# A nanobody against a halobacterial redoxin, round by round

Target, a redoxin family protein from Halobacteria: MNRRDALGVLAGAGITGLAGCLGSDTSGSNSDVTTTDTTEQSTESSDTGDLPLVVETLDAQGSSAGETHIPVEGTPTVLDLFATWCAPCVAQMESLRTLHEEFGADVAFVSVTNERLGGGLTMDDIRGWWTEHDGNWTVGHDPESSLMRAVRAGGLPYLVVFDADGEVTWTHRGLASEANLREAIEAVR

Starting nanobody: QVQLVESGGGSVQAGGSLRLSCVASGDTSSIKTMGWFRQAPGKEREGVAALYIEFDFTYYADSVKGRFTVSLDNAKNTVYLQMNSLKPEDTALYYCAATSDTEDIFSPGRGYNYWGQGTQVTVSA

This is the structural model for those sequences.
């Protein structure tokens, strides 16, 4: 049996679409802690793409239709990448809600799904999921998976914490504990 | 290195029950998530149930929710799949899988660290 199974619906395909960085100002922004962490698995590629990106936001509980930058300019940002079919993403919503209630005045929380509409999935299905799991912060939609590629997310859930200068300070693959996420947020506020 | 060995498959009439076992051996301390998959003839492998050990979180595919239960016996390094109210459409080769992370184990593009060889379940009308 061949383990190189279906590449799926794209969730993992975005690891290489990053734009190269300009090399001129390499010292400060160089792959410090967190950028280096994201390249730990492919030692050469530290390419974080063209962040910030603009992501469409949804009219949903706690969220208004429009656009947002990721990371949010001038503010620490918690980015949560999810999908409505993602079982552990449901579990992650509990800690995100708790921490948003605690830190949301000083830290931007943005959850983003890359799900494509159609094939039985509608925007109302996404809104329903969001409400069912007590989402109450900004939620966005990135059907081209640009954000997943920019942060090198290979699976879900995936969390990224940015400081106020827009640098990645922490990433986590898979379900993160509330304590670990809290610690990451405390480090940037 | 982890090895997974399934057992407990067999033939049963519709409405019956079976309990599958998956024994993990080797360096099992790194395992954080275990799951059950199945593949029916002519179909792609699909996720059935998962256990996210550290979070005491279980997940079931809609097609089996309420009928199947996953559980863990830490003393024996064994995960079980209790299958009740079996239907002919549950006929498949059932696989155990494990990974050292807590990403969604059912994602189509997800690579899993460890797989068992599979155990056949056949449900007759």
């Amino acid at each position: 049996m061949n383990r190189r199974d279906a590449l799926g619906v794209l969730a993992g395909a975005g690891i290489t679409g990053l734009a190269g960085c300009l090399g001129s100002d390499t010292s400060g922004s160089n792959s410090d802690v967190t950028t280096t962490d994201t390249t730990e698995q492919s030692t050469e590629s530290s390419d974080t793409g063209d962040l910030p990106l603009v992501v469409e936001t949804l009219d949903a509980q706690g969220s208004s239709a429009g656009e947002t930058h990721i990371p949010v300019e001038g503010t620490p940002t918690v980015l949560d990448l999810f999908a409505t079919w993602c079982a552990p993403c449901v579990a992650q919503m509990e800690s995100l809600r708790t921490l948003h209630e605690e830190f949301g005045a000083d830290v931007a929380f943005v959850s983003v799904t890359n799900e494509r509409l159609g094939g039985g999935l509608t925007m109302d299905d996404i809104r329903g999921w969001w409400t069912e799991h007590d989402g109450n912060w900004t939620v966005g939609h990135d059907p081209e998976s640009s954000l997943m590629r920019a942060v090198r997310a290979g699976g879900l859930p995936y969390l990224v914490v940015f400081d106020a200068d827009g640098e990645v300070t922490w990433t986590h693959r898979g379900l993160a504990s509330e304590a670990n996420l809290r610690e990451a947020i405390e480090a940037v506020r | 290195q982890v090895q997974l060995v399934e057992s407990g498959g067999g033939s049963v009439q519709a409405g019956g029950s079976l309990r599958l076992s998956c024994v993990a051996s080797g360096d099992t301390s790194s395992i954080k998530t275990m799951g059950w998959f199945r593949q029916a003839p002519g179909k792609e492998r699909e996720g059935v149930a998962a256990l996210y050990i550290e979070f005491d979180f279980t997940y079931y595919a809609d097609s089996v929710k309420g009928r199947f239960t996953v559980s863990l016996d830490n003393a024996k390094n064994t995960v079980y799949l209790q299958m009740n109210s079996l239907k002919p459409e549950d006929t498949a080769l059932y696989y155990c899988a494990a990974t050292s992370d807590t990403e969604d184990i059912f994602s189509p593009g997800r690579g899993y660290n460890y797989w068992g060889q599979g155990t056949q379940v056949t449900v007759s009308a």

The site includes the target's Trp85–Ala91 stretch, loop residues Gly155–Pro157, the His172–Ser177 strand and loop, and parts of its N-terminus. The nanobody meets it mainly through two loops, CDR2 and CDR3. Numbering is sequential along each chain and follows no antibody scheme.

All structures and binding effects here are computed, not measured. Each round changes only the nanobody and is compared with the current lead, initially the starting design.

## The CDR2 aromatics and the CDR3 loop

Tyr52 in CDR2 rests on the target's Pro88, while Tyr112 in CDR3 has no stable contact. Would Tyr52→His with Tyr112→Gly be worth keeping?

No, predicted binding declines sharply, and no reliable pose emerges. Histidine may be too polar a partner for proline, or glycine may loosen CDR3, but the pair cannot be separated.

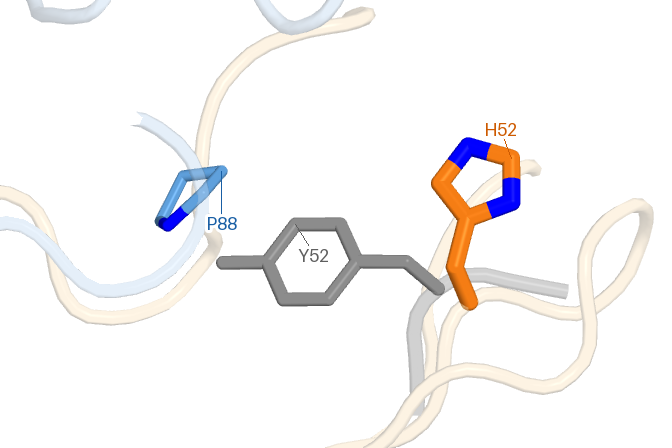
Tyr52→His, laid onto the earlier pose beside the target's Pro88, with the old side chain gray, the new one orange and target residues blue. These views use one predicted model apiece and draw its polar contacts as dashes; the description keeps to bonds found in a majority of the models.

Phe55 in CDR2 lies against the target's Leu175, Ala176 and Ser177. A colleague thinks Phe55→Asn binds more poorly than the current lead. Does the prediction agree?

Yes, and by a wide margin, with no dependable placement on the target. A small polar amide probably cannot replace a broad ring on this largely nonpolar patch.

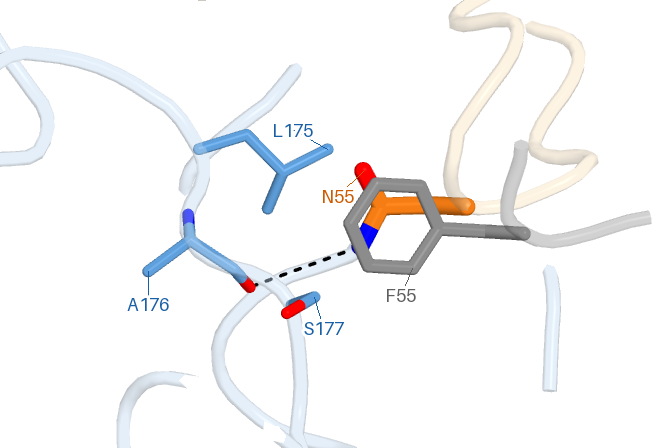
Phe55→Asn with the target's Leu175, Ala176 and Ser177.

Neither Gly109 nor Tyr112 in CDR3 holds a steady contact. Is Gly109→Phe with Tyr112→Trp an improvement or a regression?

A large predicted regression, leaving the pose uncertain. No direct contact was at stake, so the added bulk may disturb the loop's shape.

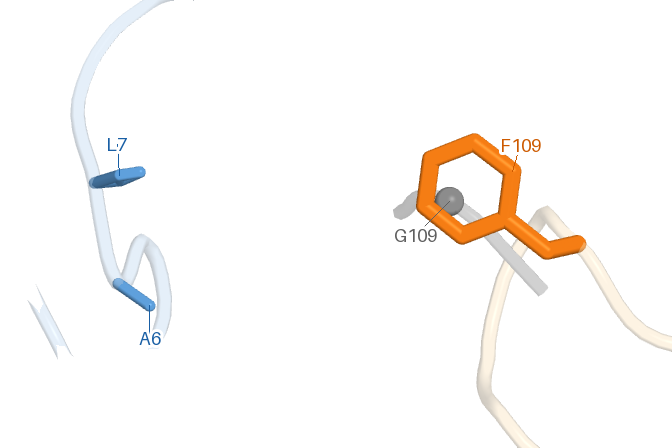
Gly109→Phe with the target's Ala6 and Leu7.

In CDR3, Thr102 packs on the target's Gly174 and Leu175 and hydrogen-bonds to the Leu175 backbone. Glu103 touches the target's Gly155 and Gly174 and forms a salt bridge with Arg173. Is the variant with Thr102→His and Glu103→Phe a poorer binder?

Yes, far poorer in the prediction, which finds no convincing pose. The changes remove a hydroxyl and a negative charge, and large rings probably fit badly so near the target's backbone. Either could be responsible.

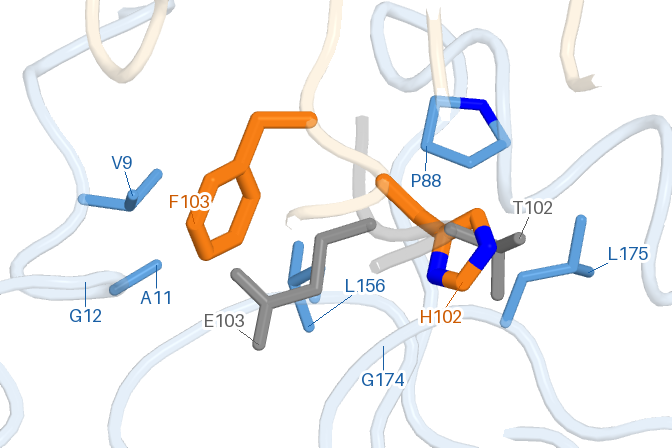
Thr102→His and Glu103→Phe amid target residues including Leu156, Gly174 and Leu175.

## CDR3 and the surface around the target's Trp85

Ser107 in CDR3 sits against the target's Trp85. Would adopting Ser107→Thr help binding?

Not especially; predicted binding barely changes. Thr107 only grazes Trp85, while a shift in pose brings the nanobody's Tyr52 onto the target's Leu175. An extra methyl group seems tolerable, but the lead keeps serine.

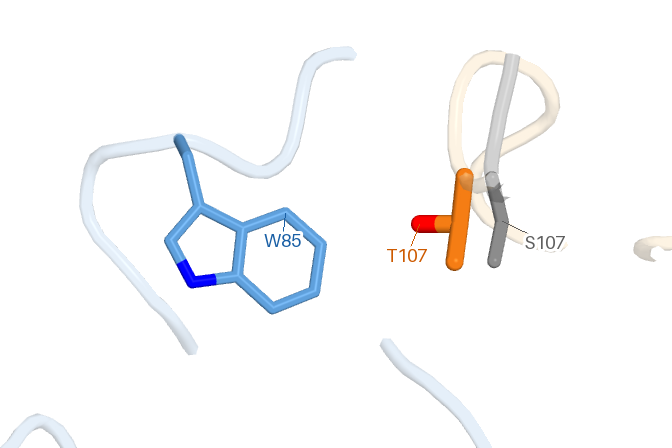
Ser107→Thr by the target's Trp85, with the old binder laid onto the new pose.

Tyr112 in CDR3 makes no lasting contact. Is a colleague right to expect Tyr112→Asp to bind more poorly?

No, it is predicted to bind more strongly and becomes the current lead. Asp112 has no steady partner either. The pose shifts, costing the nanobody's Asp104 its hydrogen bond to the target's Ala87 backbone and loosening Ser107 from Trp85. These contacts do not explain the gain, though negative charge may suit a site containing the target's Arg173.

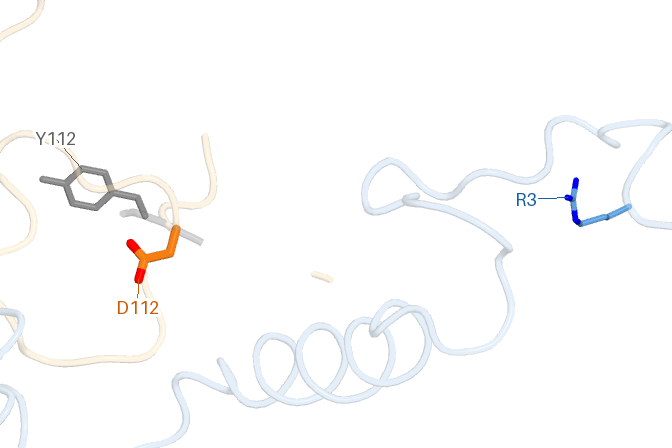
Tyr112→Asp with the target's Arg3.

Asp104 in CDR3 touches the target's Cys86 and Pro88 and shares a backbone hydrogen bond with Leu156. Ser107 now just brushes Trp85. Is Asp104→Ser with Ser107→Phe a step forward or back?

A long step back in predicted binding. Yet in the shifted pose Ser104 keeps those contacts, and Phe107 covers the target's Trp85, Gly154 and Gly155. The lost charge or the ring's bulk may be to blame; added contact alone does not ensure a better design.

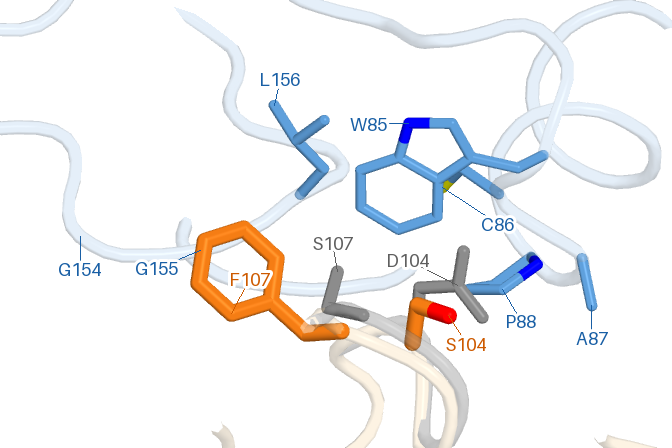
Asp104→Ser and Ser107→Phe near the target's Trp85, Cys86, Pro88 and Gly154–Leu156, with the old binder laid onto the new pose.

## CDR2 along the target's Ala87 helix

Tyr59 in CDR2 leans on the target's Ala87. Does Tyr59→Arg make a poorer binder?

No, an equivalent one by computation, so the lead stands. Arg59 still packs on Ala87 and hydrogen-bonds to the target's Trp85 backbone. The nanobody's Phe57 reaches Pro88, while Asp104 regains its contact with Trp85 and its bond to Ala87. Arginine's long stem can apparently stand in for the ring, though the extra contacts bring no net benefit.

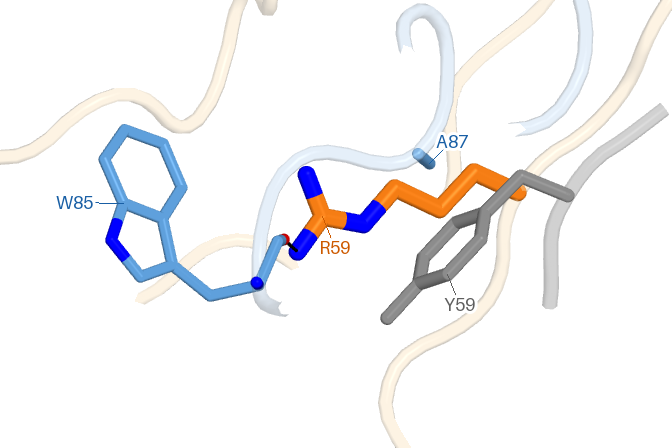
Tyr59→Arg with the target's Trp85 and Ala87.

Ser29 in CDR1 has no stable contact, and Phe57 in CDR2 lies on the target's Ala87 and Ala91. Are Ser29→Asp and Phe57→Tyr worth keeping together?

Yes, predicted binding improves, and both enter the lead. The pose shifts, and Tyr57 stays on Ala91 while hydrogen-bonding to the Ala87 backbone. Asp29 finds no regular partner. A ring that both packs and bonds is a plausible explanation, but Asp29 may also contribute.

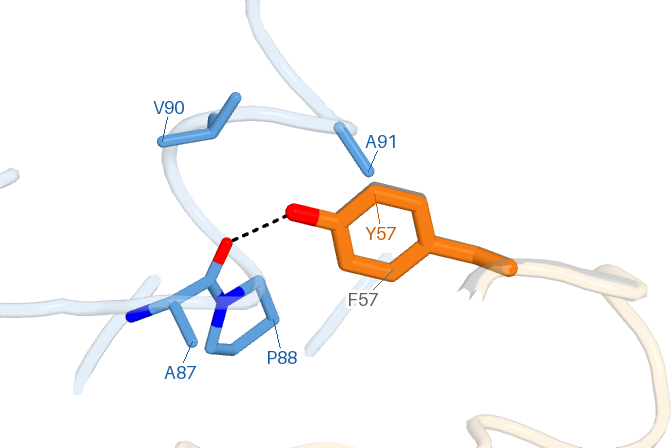
Phe57→Tyr beside the target's Ala87, Pro88, Val90 and Ala91, with the old binder laid onto the new pose.

The nanobody's Tyr59 still rests on the target's Ala87. A colleague suspects that Tyr59→Phe weakens binding. Is that so?

No, modelled binding is comparable, and tyrosine stays. Phe59 packs on Ala87 in a shifted pose, suggesting that the hydroxyl matters little here.

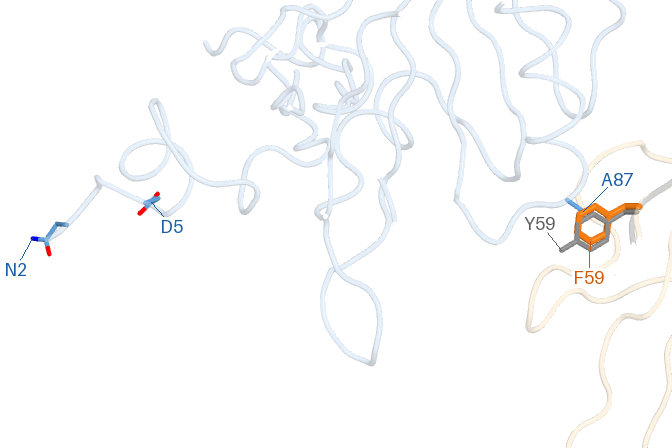
Tyr59→Phe with the target's Asn2, Asp5 and Ala87.

The nanobody's Tyr57 bonds to the target's Ala87 backbone and touches Ala91, while Ser107 is again against Trp85. Is Tyr57→Phe with Ser107→Leu an improvement or a regression?

A predicted regression. As the pose shifts, Phe57 packs on both alanines without the hydrogen bond, and Leu107 contacts Trp85. This fits a useful role for the Tyr57 hydroxyl, although leucine's bulk could also account for the loss.

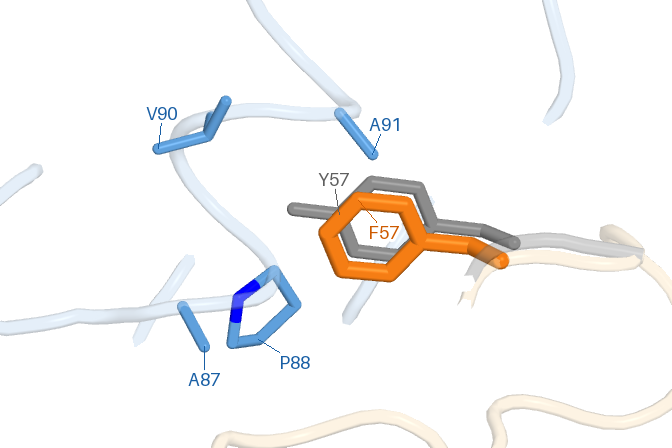
Tyr57→Phe with the target's Ala87, Pro88, Val90 and Ala91.

## Around the target's Pro88 and Leu175

The nanobody's Tyr52 touches the target's Pro88, and Ser107 touches Trp85. Do Tyr52→Lys and Ser107→Gly give a poorer binder?

Yes, a much poorer one in the model, with no trustworthy pose. Lysine would put a charge beside nonpolar proline, and glycine may slacken CDR3; their shares are unknown.

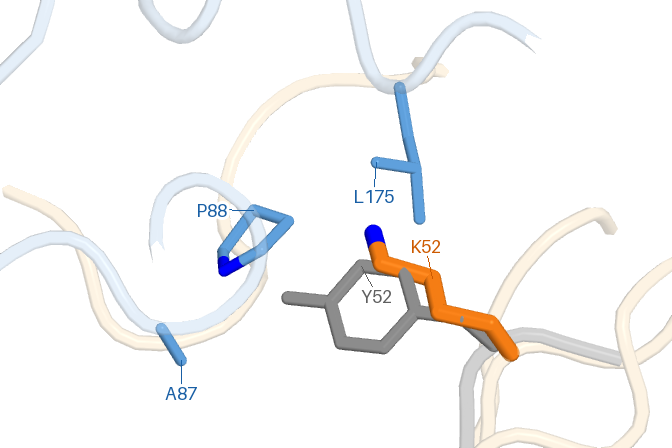
Tyr52→Lys, laid onto the earlier pose near the target's Ala87, Pro88 and Leu175.

Thr102 in CDR3 packs on the target's Leu175 and bonds to its backbone through both main chain and side chain. Arg110, in the same loop, has no steady contact. Would Thr102→Ile with Arg110→Phe be worth adopting?

No, computed binding falls steeply and the pose becomes unreliable. Isoleucine is branched like threonine but lacks its hydroxyl. Both variants that replace Thr102 fare badly, suggesting that this group matters, though each carries a second change.

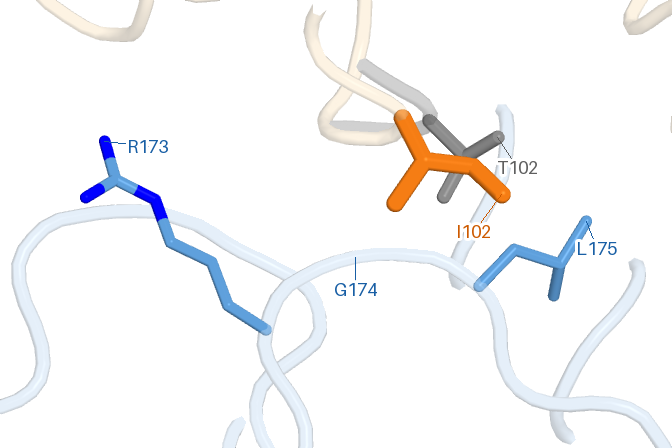
Thr102→Ile, laid onto the earlier pose by the target's Arg173, Gly174 and Leu175.

Tyr52 in CDR2 packs on the target's Pro88. Is a colleague justified in expecting weaker binding from Tyr52→Phe?

Yes, the predicted loss is large. Phe52 touches both Pro88 and Leu175 of the target, but the nanobody adopts a different pose. The contacts do not explain why so modest a change costs so much.

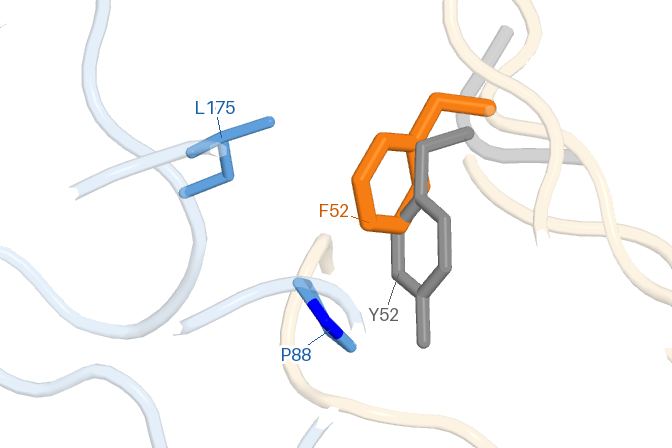
Tyr52→Phe with the target's Pro88 and Leu175, the old binder laid onto the new pose.

With the lead's Tyr52 on the target's Pro88, and Gly111 in CDR3 lacking a stable contact, is Tyr52→Ile with Gly111→Ser an improvement or a regression?

A predicted improvement, and both changes are carried forward. Ile52 packs on the target's Pro88 and Leu175, while Ser111 has no steady partner. In the shifted pose the nanobody's Tyr57 and Tyr59 also reach Pro88, and Asp101 meets Arg173, though Asp104 leaves Cys86.

Phe52 touched the same two residues, so nonpolar character alone seems insufficient. Isoleucine's compact shape may let its neighbours close in, or Ser111 may steady CDR3.

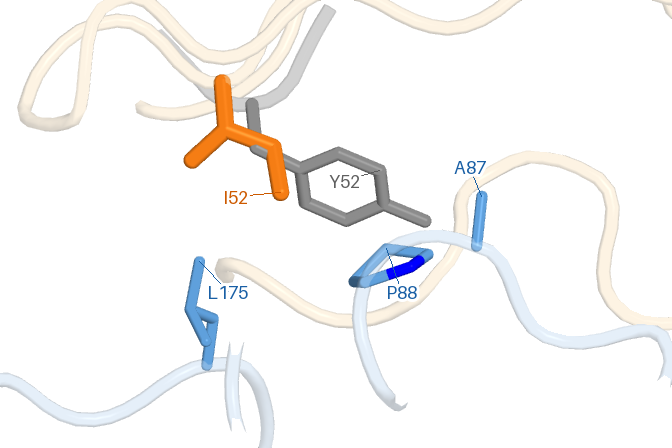
Tyr52→Ile with the target's Ala87, Pro88 and Leu175.

## CDR3 at positions 107 and 111

The nanobody's Ser107 contacts the target's Trp85, and Ser111 has no consistent contact. Is the variant with Ser107→Lys and Ser111→Gly a poorer binder?

Yes, it is predicted to be poorer. Lys107 packs on the target's Trp85 and Gly155 and bonds to the Gly154 backbone, while Gly111 has no stable partner. The pose shifts, and the nanobody's Tyr57 loses Pro88 as its framework Trp115 loses Gly12. Lysine's size or charge, or glycine's flexibility, may unsettle the fit.

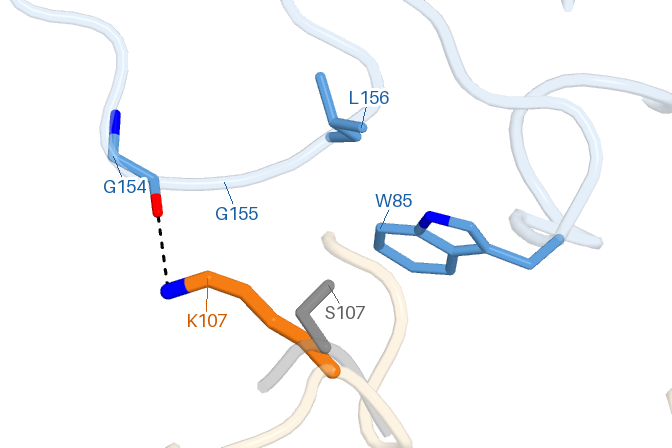
Ser107→Lys with the target's Trp85, Gly154, Gly155 and Leu156.

Ser111 in CDR3 remains without a steady contact. Would Ser111→Arg be worth keeping?

Not especially; expected binding is about the same, so serine stays. Arg111 gains no lasting partner, and the nanobody's Trp115 slips off the target's Gly12 as the pose shifts. The position seems to have room for a long side chain.

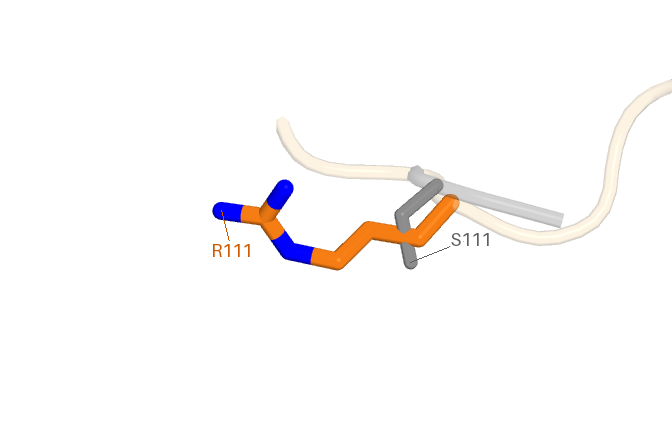
Ser111→Arg, with the old binder laid onto the new pose and no target residue near enough to draw.

## The whole interface

The best design carries Ser29→Asp, Tyr52→Ile, Phe57→Tyr, Gly111→Ser and Tyr112→Asp. It is predicted to bind far better than the start, with a confidently modelled interface.

Final nanobody: QVQLVESGGGSVQAGGSLRLSCVASGDTDSIKTMGWFRQAPGKEREGVAALIIEFDYTYYADSVKGRFTVSLDNAKNTVYLQMNSLKPEDTALYYCAATSDTEDIFSPGRSDNYWGQGTQVTVSA

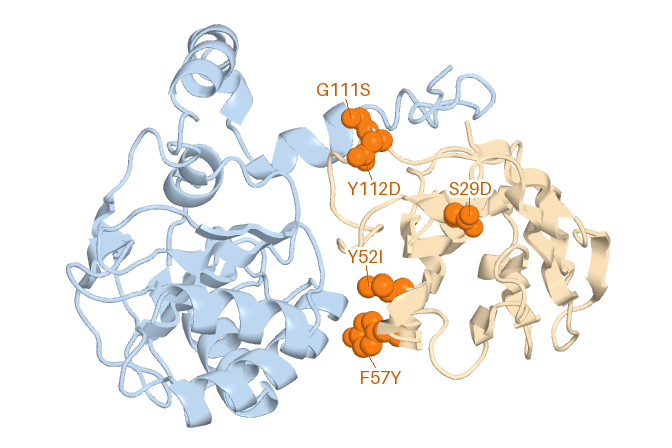
The final complex, with the target pale blue, the binder pale orange and side chains that differ from the start as orange spheres.

In CDR2, the predictions favor nonpolar cover for the target's Pro88, Leu175 and nearby alanines. The best combination has compact Ile52, aromatic Phe55, and Tyr57 with its bond to the Ala87 backbone. Position 59 accepts tyrosine, phenylalanine or arginine.

In CDR3, they favor keeping Thr102 and Asp104, which bond to the target's backbone at Leu175 and Leu156, and small serine or threonine at 107 beside Trp85. Acidic side chains appear to suit the target's Arg173: in the final model the nanobody's Asp101, Glu103 and Asp112 all form salt bridges with it, despite the like charge of Arg110 nearby. The nanobody's Tyr95, Tyr114 and Trp115 add contacts with the target's N-terminal segment.

The predictions argue against Asn55 and Phe52, each tested alone. Evidence from paired changes also cautions against histidine or lysine at 52, replacing residues 102–104, glycine or large side chains at 107, and new aromatic bulk at 109, 110 or 112.